# Minibinder mutations against a bacterial ABM domain-containing protein

The site on this bacterial ABM domain-containing protein posed a problem of mixed chemistry. Its helices, strand and loop placed aromatic and aliphatic side chains among acidic and basic ones, so a binder had to cover nonpolar surface without burying charges that had no partner.

Target sequence: MMFGTIARYQLKPGHSDTFIKEMSGFEDNPPEGWLYHTVFRSTKDPNEIWLSVVFESEDVYRKNANSPEMDRDYKKMLEHLEGEPEWHDGHVIHEAMRKQPAKRS

Starting minibinder, 84 residues: MVDLSKLTEEEARELMRLAIRELAEKMDEAAAERAREQHGGDPEKAGFSAAHKFLVQMQPDIERLLAEHPESELARRIAELEGR

All structures and outcomes here were computed rather than measured, with each design judged at its predicted interface. Each candidate was compared with its parent sequence, the best design up to that point.

## F48Y/A50H

In binder helix 3, F48 rested against target Y74, K75 and L78, while A50 grazed target A65, N66 and D71. The candidate ranked lower and was dropped. It could not be placed reliably on the target, so no contacts explained the result.

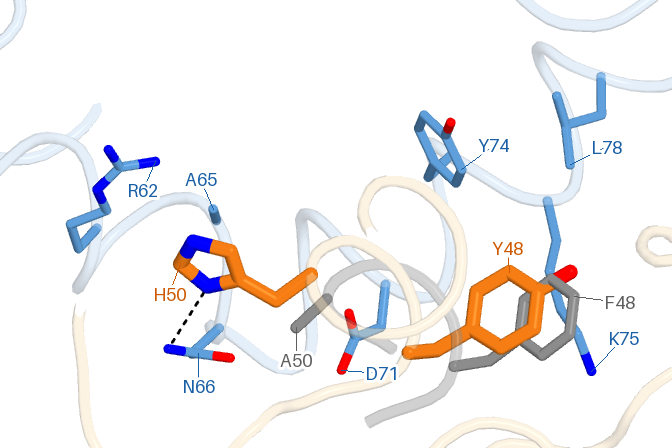
F48Y/A50H near target A65, Y74 and L78, with old side chains gray, new ones orange and target residues blue. Throughout, dashed lines are the polar contacts of just the one model drawn; some don't hold up in repeat predictions, and the text doesn't count them.

## Q38M/S49K

Binder Q38, in helix 2, lightly touched target R62 and D89. S49, in helix 3, lay against target M70, D71 and Y74 and hydrogen-bonded to D71 and the A65 backbone. The pair was predicted to be beneficial and was kept.

K49 traded serine's side-chain hydrogen bonds for packing on target A65, and the binder's G47 backbone gained a hydrogen bond to target N66. M38 stayed peripheral, so lysine's long hydrocarbon stem may have supplied the gain, though neither mutation was tested alone.

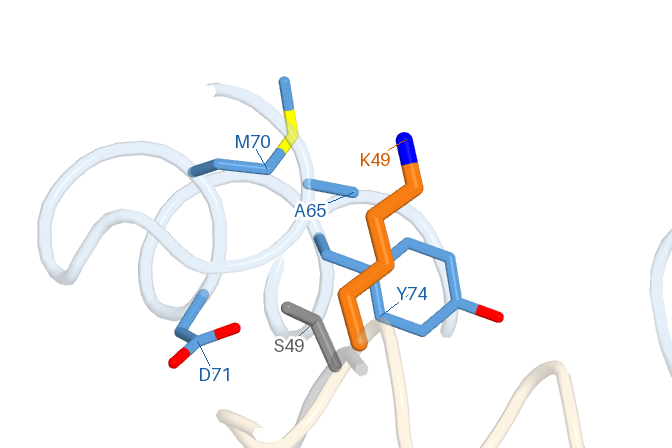
S49K among target A65, M70, D71 and Y74.

## L4V/Q57S

Binder L4, in the N-terminal loop, skimmed target E84, and Q57 in helix 3 leaned on target W87. Predicted binding was weaker, and the parent sequence stayed. V4 had no consistent contact and S57 scarcely reached the tryptophan, suggesting that the shorter side chains gave up useful packing.

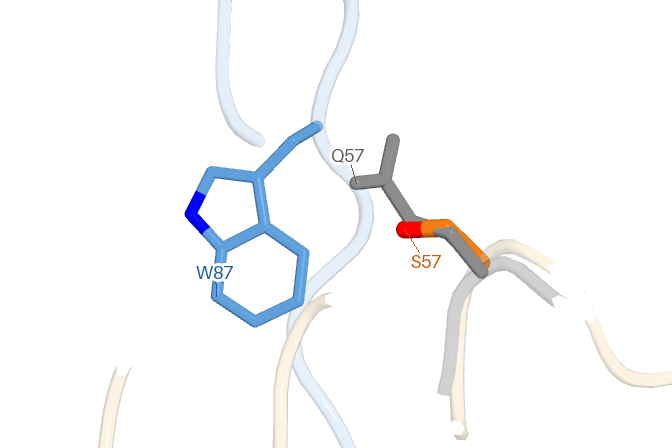
Q57S beside target W87.

## M38Y/V56G

Binder M38 just reached target R62, whereas V56 in helix 3 sat against target E84 and W87. The calculation strongly disfavored this candidate and found no dependable binding arrangement. Glycine removes side-chain packing and tends to destabilize helices, a plausible cause, although the tyrosine could also have contributed.

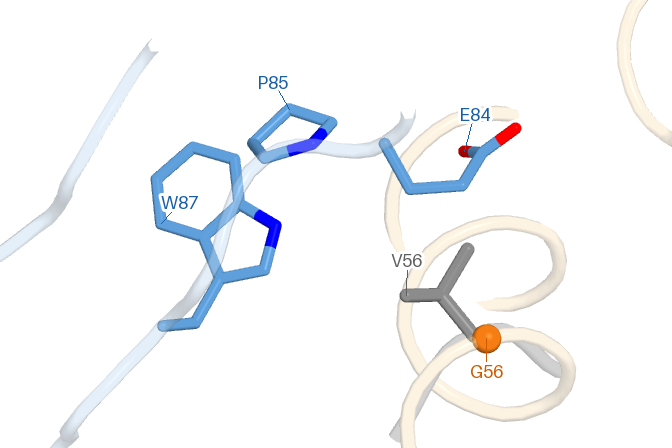
V56G beside target E84, P85 and W87.

## L4H/K49F

Binder L4 had marginal contact with target E84, and K49 lay across target A65, M70 and Y74. This candidate was predicted to bind more tightly and became the parent sequence.

F49 retained lysine's contacts and also reached target W87, while H4 packed against target E84 and hydrogen-bonded to it. A phenyl ring probably suited the largely nonpolar patch better than a charged side chain, but the histidine may have shared the credit.

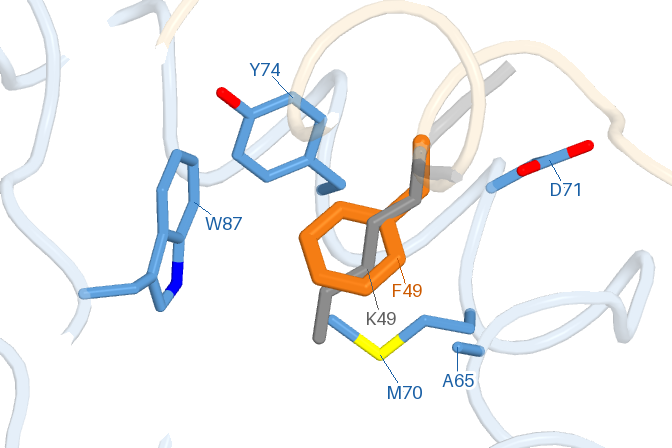
K49F among target A65, M70, Y74 and W87.

## M38E/K53I

The binder's M38 backbone now hydrogen-bonded to target R62. K53, in helix 3, lay along target W87, with a hydrogen bond to Y61 and a salt bridge to D89. The candidate ranked far lower, and no reliable complex emerged. Isoleucine cannot make either of lysine's polar interactions, and glutamate may have been unwelcome near target D89.

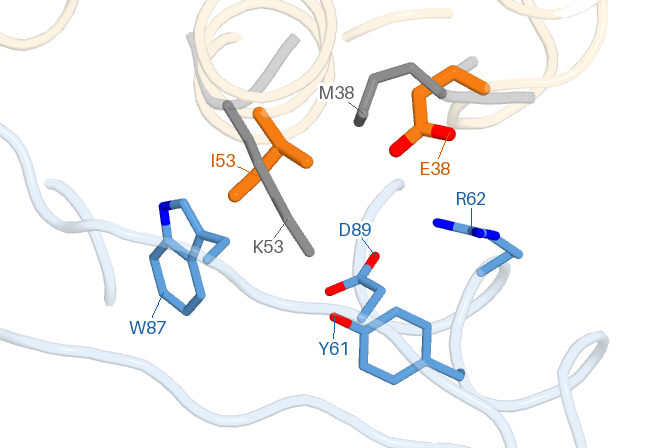
M38E/K53I near target Y61, R62, W87 and D89.

## A46S/F48L

Binder A46, in the loop before helix 3, brushed target N66. F48 covered target Y74, K75 and L78, its backbone hydrogen-bonded to D71. These mutations were predicted to be strongly deleterious. The binder's placement was uncertain, leaving the cause unresolved.

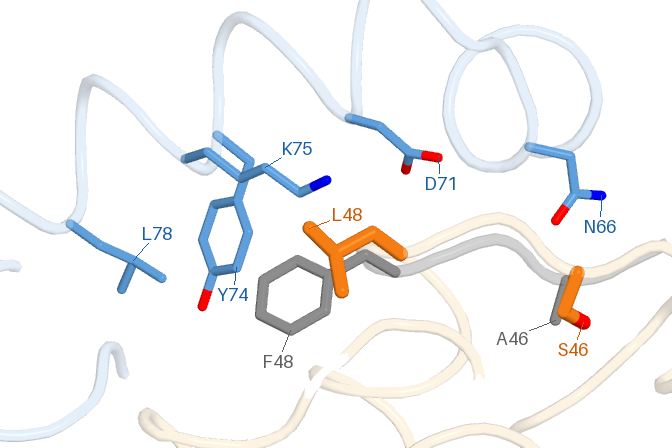
A46S/F48L laid onto the parent's pose, near target N66, Y74, K75 and L78.

## A46L/Q57I

Binder A46 sat at the fringe of target N66, while Q57 packed against target W87 and hydrogen-bonded to its backbone. Predicted binding was much weaker, with no trustworthy pose. Isoleucine's side chain cannot form that bond, and a larger residue at position 46 may also have disturbed the binder's loop.

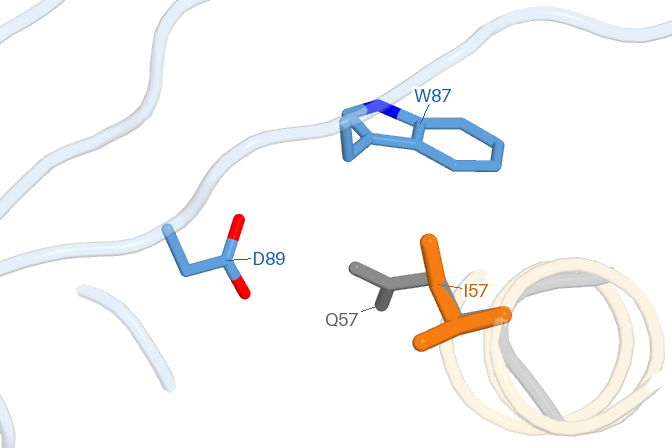
Q57I laid onto the parent's pose, beside target W87 and D89.

## F48V/A50M

Binder F48 spanned target Y74, K75 and L78, whereas A50 hardly reached target A65 and N66. The calculation favored the pair, and both were carried forward.

V48 gave up target L78 but held its other contacts, and M50 settled against target A65. Hydrogen bonds appeared from the binder's H39 backbone to target N66 and from binder Q57 to target D89. Methionine may have filled space left by alanine, and in this setting position 48 did not need a ring.

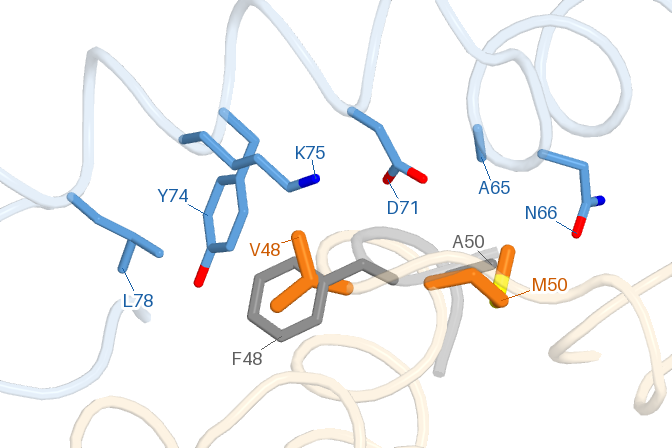
F48V/A50M near target A65, Y74, K75 and L78.

## V2N/H52T

Binder V2, in the N-terminal loop, grazed target E84. H52, in helix 3, contacted target Y74 and L78 and hydrogen-bonded to the tyrosine. The candidate ranked lower. N2 remained peripheral, while T52 still touched Y74 but lost the hydrogen bond and L78, the likelier source of the decline.

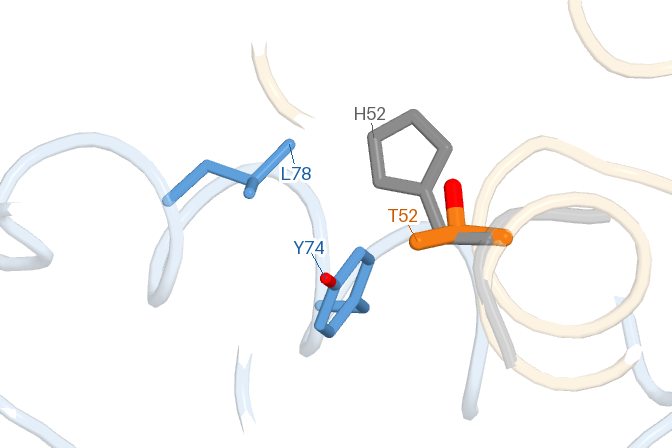
H52T beside target Y74 and L78.

## F49M/M50Q

Binder F49 nestled among target A65, M70, Y74 and W87, and M50 also touched A65. The pair was strongly disfavored by the calculation, which gave no convincing complex. Exchanging a rigid ring for a flexible chain while making its neighbor polar may have undermined the nonpolar center of the interface.

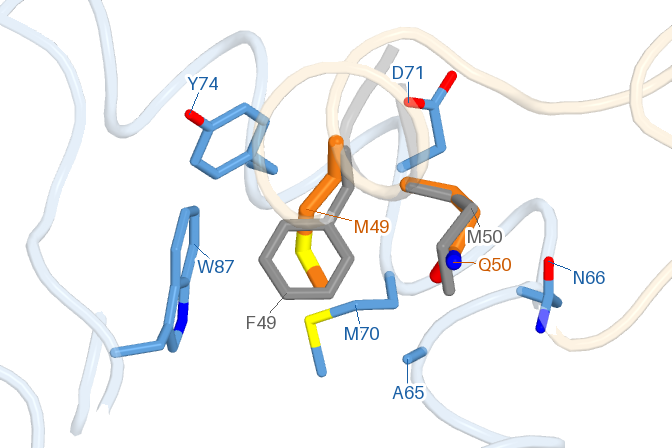
F49M/M50Q among target A65, M70, Y74 and W87.

## H4L/Q59R

Binder H4 hydrogen-bonded to target E84 through both side chain and backbone, while Q59 in helix 3 only skirted that glutamate. Predicted binding was stronger, making this the new parent sequence.

R59 formed a salt bridge with target E84, the restored L4 packed against it, and binder D3 no longer brought a like charge close. Pairing the acid with a positive charge probably outweighed the lost hydrogen bonds.

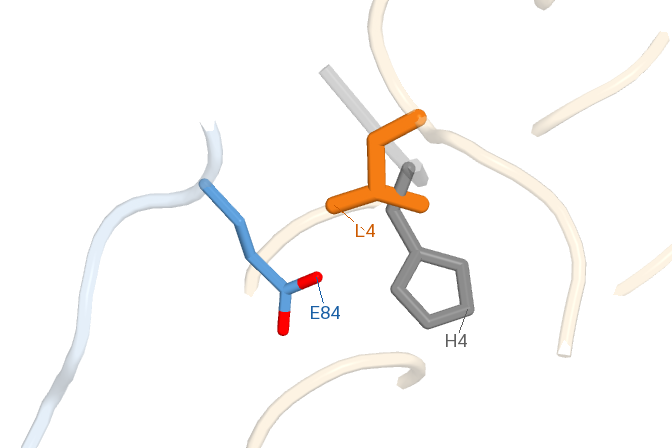
H4L beside target E84.

## H52V/Q57L

Binder H52 touched target Y74 and L78 and hydrogen-bonded to Y74, while Q57 lay on target W87 and bonded to its backbone. This candidate was predicted to bind far more weakly. V52 and L57 still touched their respective aromatic partners, but both hydrogen bonds and the L78 contact disappeared. Nonpolar contact alone was apparently a poor substitute.

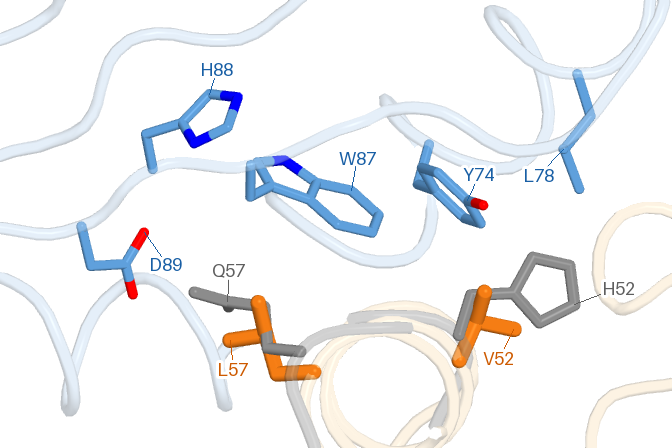
H52V/Q57L near target Y74, L78 and W87.

## M50L/R59L

Binder M50 rested on target A65, and R59 paired with target E84. The mutations were predicted to be deleterious. L50 only brushed target A65 and N66, L59 made no lasting contact, and binder D3 again approached target E84. The missing salt bridge and leucine's shorter reach at position 50 could both have mattered.

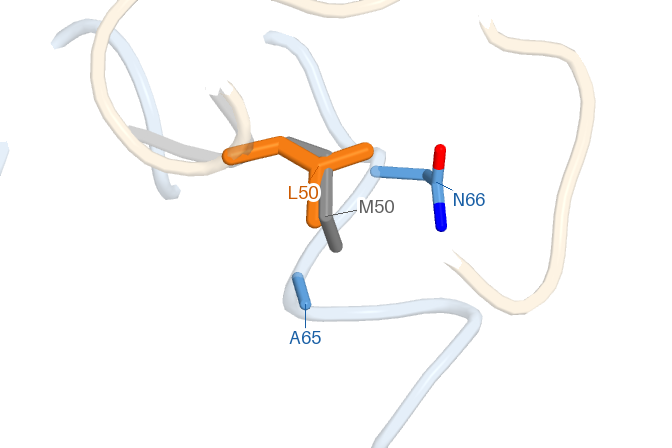
M50L beside target A65 and N66.

## M38D/M50W

Binder M38 lightly contacted target R62, and M50 lay against target A65. The candidate ranked far lower and had no well-defined pose. Tryptophan may have been too bulky against the target helix, while aspartate could have destabilized binder helix 2 or repelled target D89.

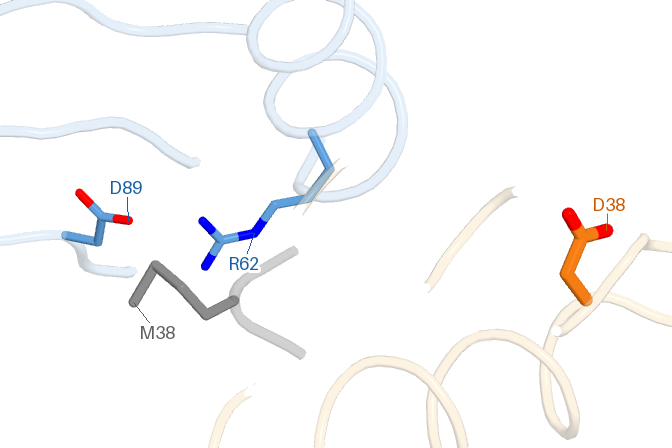
M38D laid onto the parent's pose, near target R62 and D89.

## V48P/K53F

Binder V48 touched target Y74 and K75, with a backbone hydrogen bond to D71. K53 engaged target Y61, W87 and D89, though close to the like-charged R62. The calculation disfavored this pair.

P48, lacking an amide hydrogen, touched target D71 without the bond. F53 packed against target Y61 and W87 but lost lysine's hydrogen bond and salt bridge. The new packing probably did not repay those polar losses.

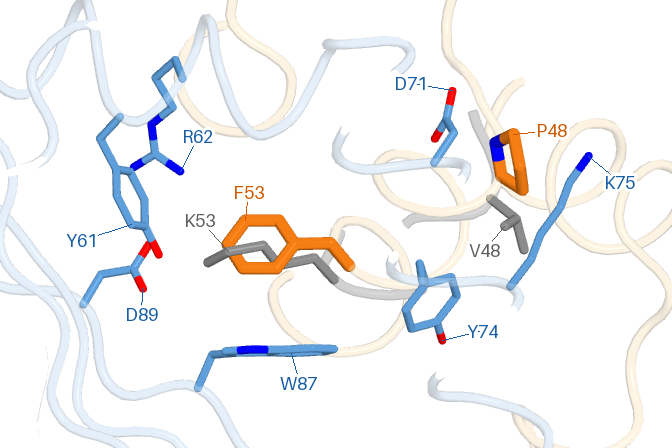
V48P/K53F near target Y61, D71, W87 and D89.

## Q38M/F48V/S49F/A50M/Q59R

The best design overall was the H4L/Q59R candidate, which differed from the start by these five mutations. It ranked far higher than the starting sequence, and its interface was predicted with confidence.

Final sequence: MVDLSKLTEEEARELMRLAIRELAEKMDEAAAERAREMHGGDPEKAGVFMAHKFLVQMRPDIERLLAEHPESELARRIAELEGR

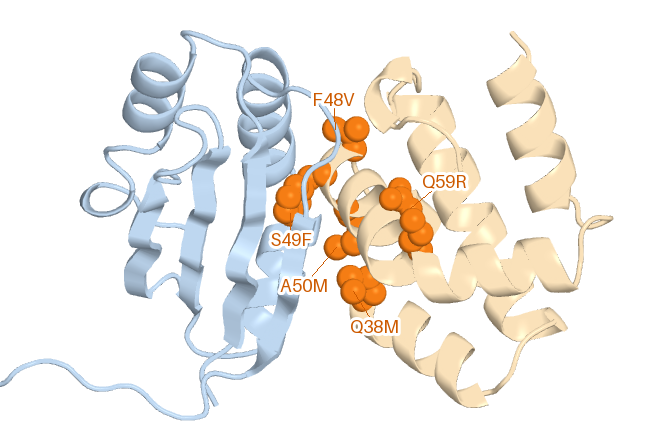
The final complex, with the target pale blue, the binder pale orange and side chains that differ from the start as orange spheres.

The predictions favored an interface carried by binder helix 3, with a nonpolar center. An aromatic F49 fitted among target A65, M70, Y74 and W87, a flexible M50 reached target A65, and V56 covered target E84 and W87. Valine sufficed at position 48, where the backbone bonded to target D71.

Around that center, they favored side chains able to make specific polar interactions: binder H52 with target Y74, K53 with target Y61 and D89, Q57 with the target's W87 backbone, and R59 with target E84.

The changes to avoid, all inferred from paired mutations, were nonpolar or shorter replacements at those four polar positions, glycine at 56, proline at 48, and bulky or polar residues at 50. Candidates with an acid at binder position 38 or a larger residue at 46 also ranked far lower.